Mutations of a minibinder against a Methylobacterium phosphodiesterase

The starting design is a helical minibinder of 78 residues, modelled with its first and third helices against a 3',5'-cyclic-nucleotide phosphodiesterase from Methylobacterium. All structures and binding effects here are computed, and none is measured.

Target sequence: MLGAVLLPSSAVLLPSGALAQATPIRELLKLSCTGDYLEHCSMHPPGGPEVEACFRENIRKLSPDCAQAIRTYQRQKKSGR

Starting design: QNMAPFRTPEGKKTKKIVIAMALGIMKKILELKAQGISADEIKKIIMKIVSKQLPALNKDGQQLHLKFTQFLFAMYLN

In silico complex, binder last:
Amino acid sequence: MLGAVLLPSSAVLLPSGALAQATPIRELLKLSCTGDYLEHCSMHPPGGPEVEACFRENIRKLSPDCAQAIRTYQRQKKSGR
Amino acid sequence: QNMAPFRTPEGKKTKKIVIAMALGIMKKILELKAQGISADEIKKIIMKIVSKQLPALNKDGQQLHLKFTQFLFAMYLN
Repeated sequence: MLGAVLLPSSAVLLPSGALAQATPIRELLKLSCTGDYLEHCSMHPPGGPEVEACFRENIRKLSPDCAQAIRTYQRQKKSGR
Repeated sequence: QNMAPFRTPEGKKTKKIVIAMALGIMKKILELKAQGISADEIKKIIMKIVSKQLPALNKDGQQLHLKFTQFLFAMYLN
């Protein structure tokens, strides 16, 4: 009977994390942020410190999906991934 | 490329139109990639679409649309 107690309901909950693992974070950034880059930051070459600063300065103007992708990227970067 | 024409009120409208066109182009590239179509064939399809879109734009908008299209090719097809 101990086995039944050790089956927490969360064991079958592999939610949105599995979807995130299907798309590398760099591809998610590109898909989510291309429009915001073209609108706000296209005067800078992509992938440099100028674009990072531009996104930071315009963070409130970015689409929700782009802003979320940036937060995910920053969190994973701190985790060494 | 000189971005000063796009900072005026009229230029901002042109830029918004070009960005909307470029996002449509991005989505089309991704659809064609998902179908397994080669990068060379995707570029041909996209340039036909872009050529049909260019007459709706003034000269500054046409140059920006071509620049953004080349950016999308580099980003998603190379």

Along binder helix 1, Lys15 hydrogen-bonds to the backbone of target Glu39, and Ile19 lies against target Leu38 and Glu39. Binder Leu23, Met26 and Leu30 cover target Gly35, Thr34 and Leu31, respectively. On helix 3, Phe68 meets target Leu38 and Ser42, while Phe71 meets target Tyr37, Leu38 and the loop residue Pro46. Binder Met75 and Tyr76 both engage target Lys30, and Tyr76 also hydrogen-bonds to target Thr34.

Mutant 1. Phe68Tyr with Tyr76Gln leaves predicted binding about the same. Binder Tyr68 gains a hydrogen bond to the backbone of target Leu38 but leaves Ser42. Binder Gln76 only brushes target Lys30, giving up the tyrosine's hydrogen bonds to that residue and Thr34, while binder Met75 picks up contact with Thr34. These changes may offset one another. The starting design remains the working design.

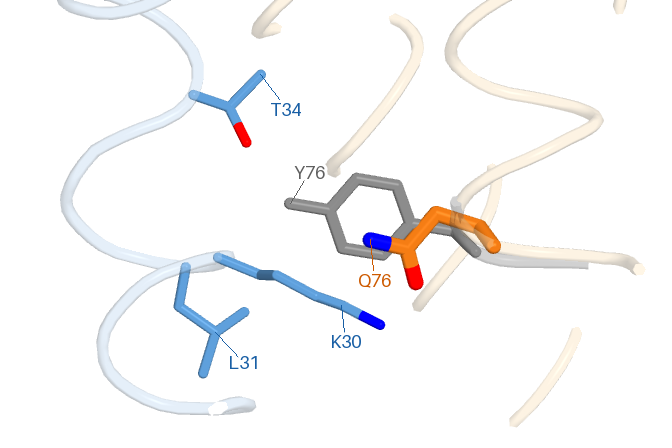
Tyr76Gln near target Lys30, Leu31 and Thr34, with the old side chain gray, the new one orange and target residues blue. Throughout, dashed lines are the polar contacts of just the one model drawn; the text follows the consensus of the predictions, so the two can differ.

Mutant 2. Leu23Gly gives a large predicted loss. Leucine covers target Gly35, whose lack of a side chain leaves room for a bulky partner. The mutant cannot be placed reliably on the target. Glycine probably empties this spot and may also loosen helix 1, so Leu23 stays.

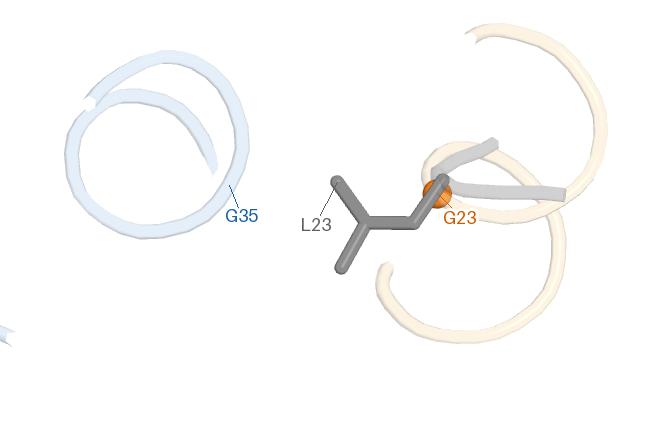
Leu23Gly opposite target Gly35.

Mutant 3. Phe71Tyr with Tyr76Gln is predicted to improve binding greatly. The ring at binder position 71 keeps target Tyr37 and Pro46 and trades Leu38 for Pro45. Prolines pack well against aromatic faces, so a better fit to this loop is plausible. Binder Gln76 only grazes target Glu27 and Lys30, and binder Met75 stops packing against Lys30. Both mutations enter the working design.

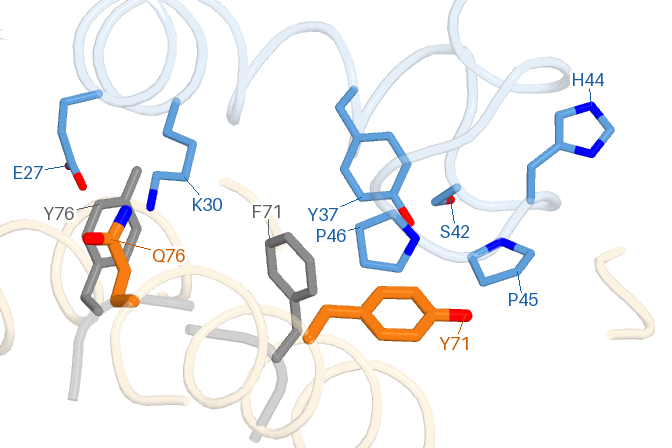
Phe71Tyr and Tyr76Gln with target Glu27, Lys30, Tyr37, Pro45 and Pro46.

Mutant 4. Gln76Tyr brings a predicted gain and is kept. The restored ring lies against target Lys30, and the hydrogen bonds to its backbone and to target Thr34 return. Tyrosine offers both a flat surface for the lysine's carbon chain and a polar tip. The working design now differs from the start only by Phe71Tyr, which identifies that mutation as the source of the previous gain.

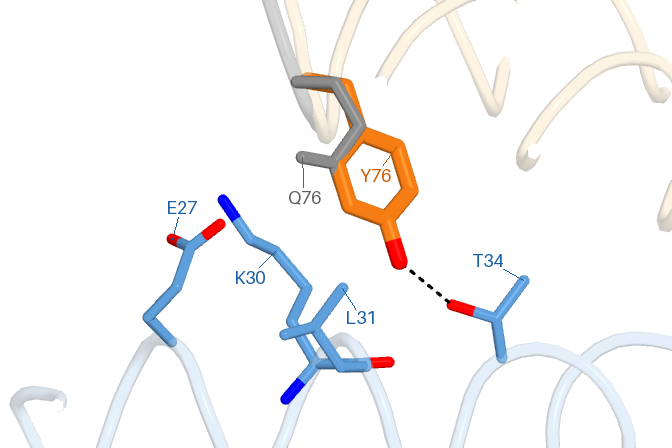
Gln76Tyr beside target Glu27, Lys30, Leu31 and Thr34.

Mutant 5. Ala22Ile with Met75Tyr is predicted to impair binding severely. Binder Ile22 packs against target Leu38, which alanine hardly reaches. Binder Tyr75 contacts target Lys30 and Pro46 but loses Tyr37 and the backbone hydrogen bond to Lys30, and binder Tyr71 comes away from target Pro45. Added bulk may disturb the fit, though neither mutation can be blamed alone. Both are dropped.

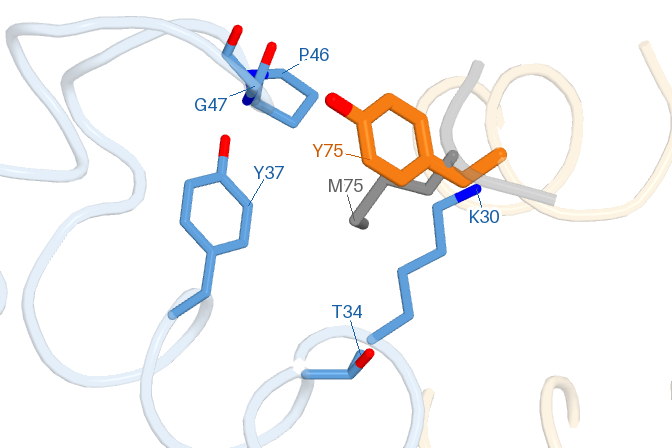
Met75Tyr among target Lys30, Thr34, Tyr37 and Pro46.

Mutant 6. Phe68Tyr alone makes no appreciable difference to predicted binding. The ring keeps its packing with target Leu38 and Ser42 and adds hydrogen bonds to both. These bonds may only repay the cost of taking the hydroxyl out of water. The working design keeps Phe68.

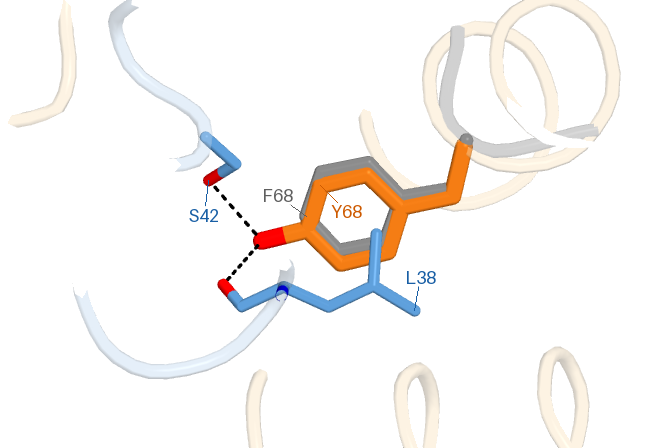
Phe68Tyr next to target Leu38 and Ser42.

Mutant 7. Met75Ile is predicted to be roughly neutral and is not adopted. Isoleucine preserves the contacts with target Tyr37 and Pro46 and the backbone hydrogen bond to Lys30, and adds packing against that lysine. Either aliphatic side chain seems to fill this space adequately.

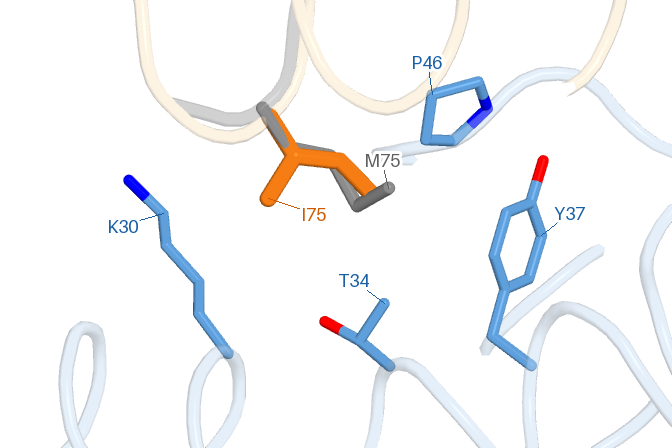
Met75Ile with target Lys30, Thr34, Tyr37 and Pro46.

Mutant 8. Val18Ile, Phe68Tyr, Tyr71Leu and Met75Ile together yield a predicted gain. Binder Leu71 keeps target Tyr37 and exchanges the two prolines for Leu38 and Ser42, while binder Ile75 spans target Lys30, Tyr37 and Pro46 without the backbone hydrogen bond. Binder Tyr68 bonds to the backbone of target Leu38, and position 18 has no lasting target contact before or after. Elsewhere, binder Lys16 forms a salt bridge with target Glu39 and binder Lys67 reaches target Ser42, although binder Ile19 leaves Leu38. The interface appears to resettle, and no single mutation can take the credit. All four are carried forward.

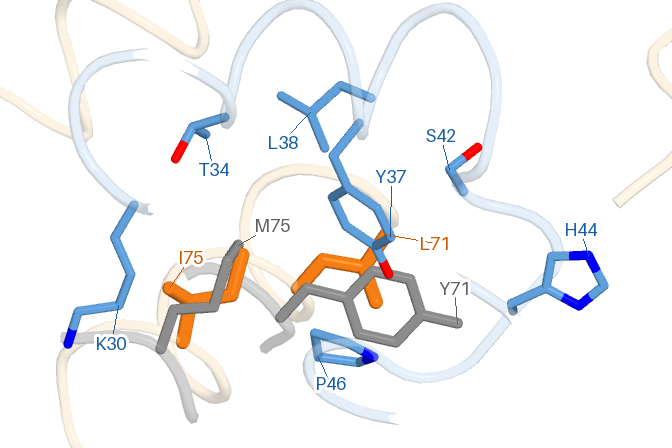
Tyr71Leu and Met75Ile facing target Lys30, Tyr37, Leu38, Ser42 and Pro46.

Mutant 9. Lys16Thr with Leu72Asn causes a large predicted loss, with no dependable bound arrangement. Threonine cannot replace the salt bridge to target Glu39. Binder Leu72 only skims target Thr34, but asparagine is polar and a poor helix former, so it may weaken the binder's own fold. The two effects cannot be separated, and neither mutation is kept.

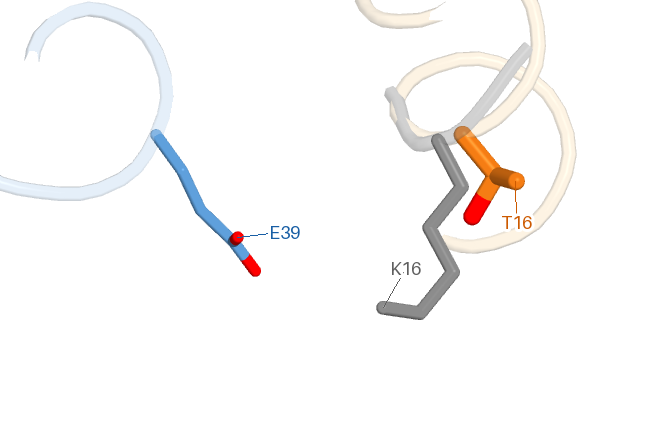
Lys16Thr near target Glu39, with the mutant overlaid on the working design's pose.

Mutant 10. Met26Gly, Tyr68Phe, Leu72Lys and Ala74Lys are predicted to impair binding heavily, and the mutant's position on the target is uncertain. The mutations remove the side chain covering target Thr34 and the hydroxyl that bonds to target Leu38. They also put positive charges near target Thr34 and Pro46. Lost packing or a buried charge could be responsible. The working design is unchanged.

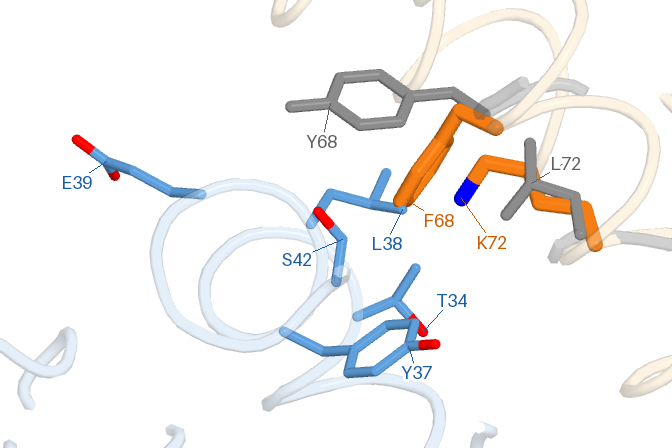
Tyr68Phe and Leu72Lys overlaid on the working design's pose, near target Thr34, Tyr37, Leu38 and Ser42.

Mutant 11. With Ser51Glu, Asn58Asp, Gln63Glu and Ala74Glu, predicted binding holds about level. The first three positions make no persistent contact with the target in either form, and Glu74 touches target Pro46 as lightly as alanine does. Negative charge seems tolerated at these outlying sites, but the set is not adopted.

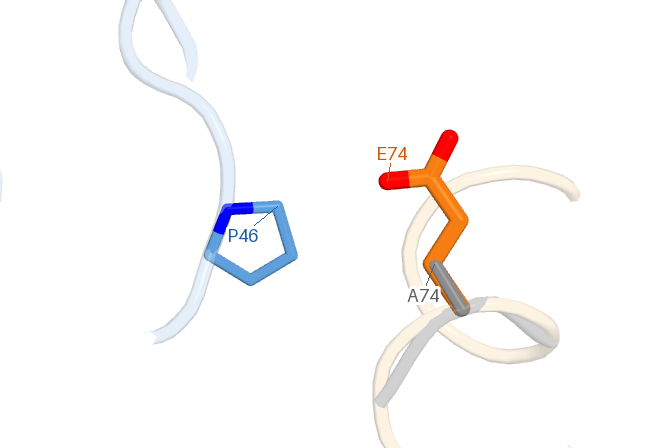
Ala74Glu beside target Pro46.

Mutant 12. Leu23Ala produces a large predicted loss and is discarded. Alanine no longer holds contact with target Gly35, and the salt bridge from binder Lys16 to target Glu39 disappears, although binder Ile19 regains target Leu38. Since alanine favors helices, the losses with both glycine and alanine point to missing bulk more than to helix flexibility.

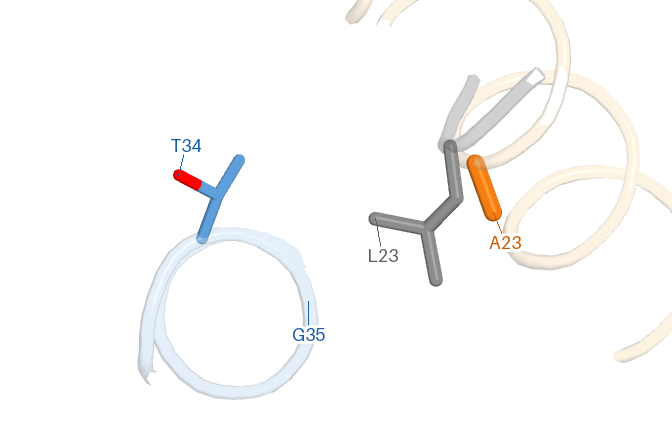
Leu23Ala across from target Thr34 and Gly35.

Mutant 13. Leu71Phe is predicted to impair binding sharply, so leucine stays. Phenylalanine retains target Tyr37 and Leu38 but swaps Ser42 for Pro46. Binder Lys67 also loses target Ser42, and binder Ile75 loses target Tyr37, suggesting that the ring displaces its neighbors. Size alone is an incomplete explanation, since tyrosine outperforms phenylalanine here in the starting background.

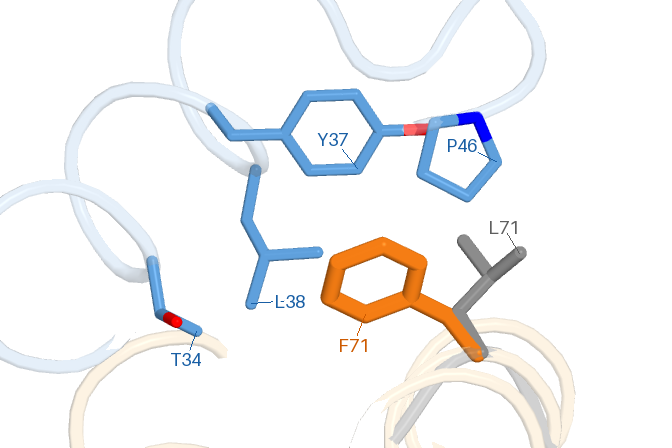
Leu71Phe with target Thr34, Tyr37, Leu38 and Pro46, the earlier binder overlaid on the mutant's pose.

Mutant 14. For Lys67Arg with Leu72Pro, the result is a large predicted loss and no trustworthy model of the complex. Arginine keeps the charge of the lysine that meets target Ser42. Proline lacks the backbone hydrogen that helix 3 needs and is the likelier cause, though it is not tested alone. Both are dropped.

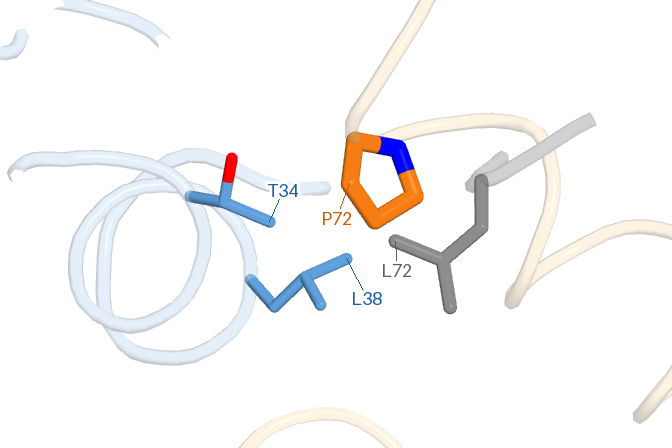
Leu72Pro near target Thr34 and Leu38.

Mutant 15. Ile19Asn with Tyr76Val is predicted to impair binding greatly, leaving the bound position unresolved. Asparagine replaces a nonpolar side chain resting on target Glu39, and valine cannot supply the tyrosine's hydrogen bonds to target Lys30 and Thr34. Either could contribute, and neither is retained.

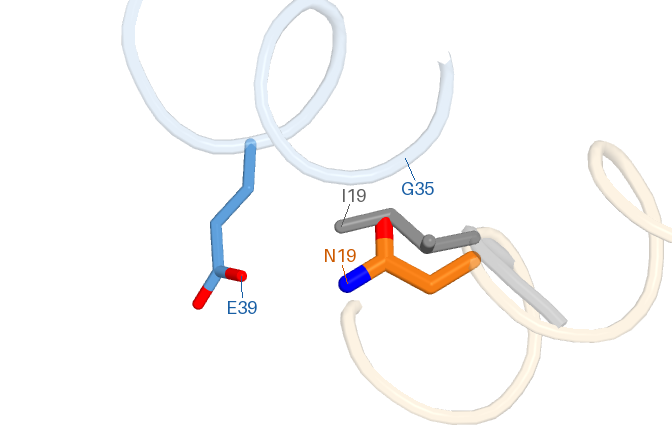
Ile19Asn overlaid on the working design's pose, beside target Gly35 and Glu39.

Mutant 16. Lys15Tyr gives a predicted loss and is set aside. Tyrosine still lies against target Glu39 but makes no hydrogen bond to its backbone. Binder Lys16 and Ile19 also lose their hold on Glu39, and binder Leu23 leaves target Gly35. Lys15 may therefore help to seat much of helix 1.

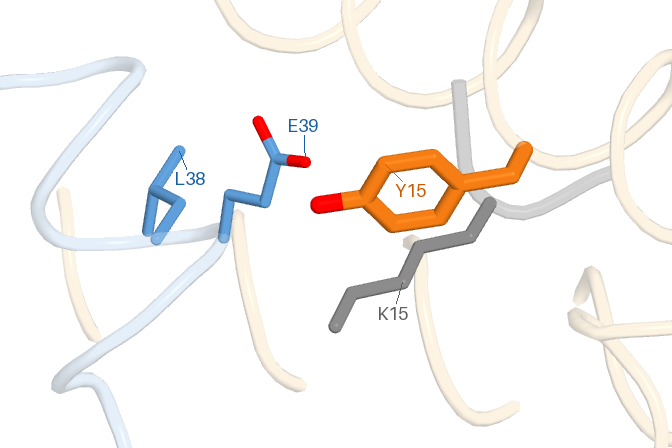
Lys15Tyr next to target Leu38 and Glu39.

The best design overall is mutant 8, a large predicted gain over the start, with a confidently modelled interface. Its net mutations are Val18Ile, Phe68Tyr, Phe71Leu and Met75Ile.

Final design: QNMAPFRTPEGKKTKKIIIAMALGIMKKILELKAQGISADEIKKIIMKIVSKQLPALNKDGQQLHLKYTQLLFAIYLN

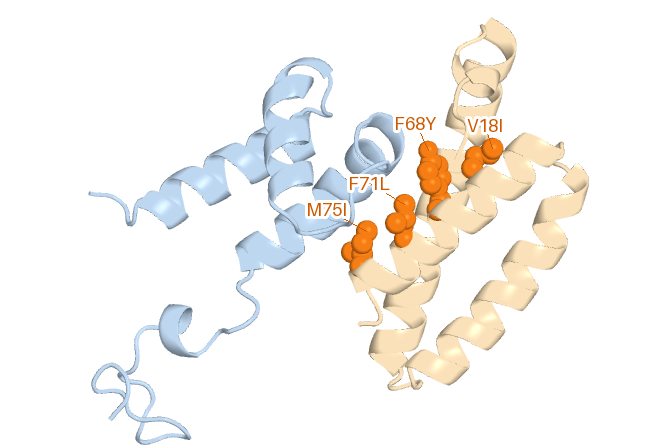
The final complex, with the target pale blue, the binder pale orange and side chains that differ from the start as orange spheres.

The predictions favor a binder that covers the target's helical face from Lys30 to Glu39, and the adjoining loop, with fitted nonpolar side chains and a few polar anchors. On binder helix 1, they favor leucine's bulk at 23 over target Gly35, and lysines at 15 and 16 for the backbone and charge of target Glu39. Nonpolar Ile19 and Met26 complete this side, though they and Lys16 are changed only in combinations.

On binder helix 3, the predictions favor tyrosine at 76 for target Lys30 and Thr34. At 71, beside target Tyr37, leucine and tyrosine each beat phenylalanine in their respective backgrounds. Position 75 accepts methionine or isoleucine, and 68 accepts phenylalanine or tyrosine, with no clear reward for the extra hydrogen bonds alone. The changes to avoid are small residues at 23, phenylalanine at 71 and tyrosine at 15. Combined mutants also caution against polar residues or proline at 72, and against enlarging 22 and 75 together.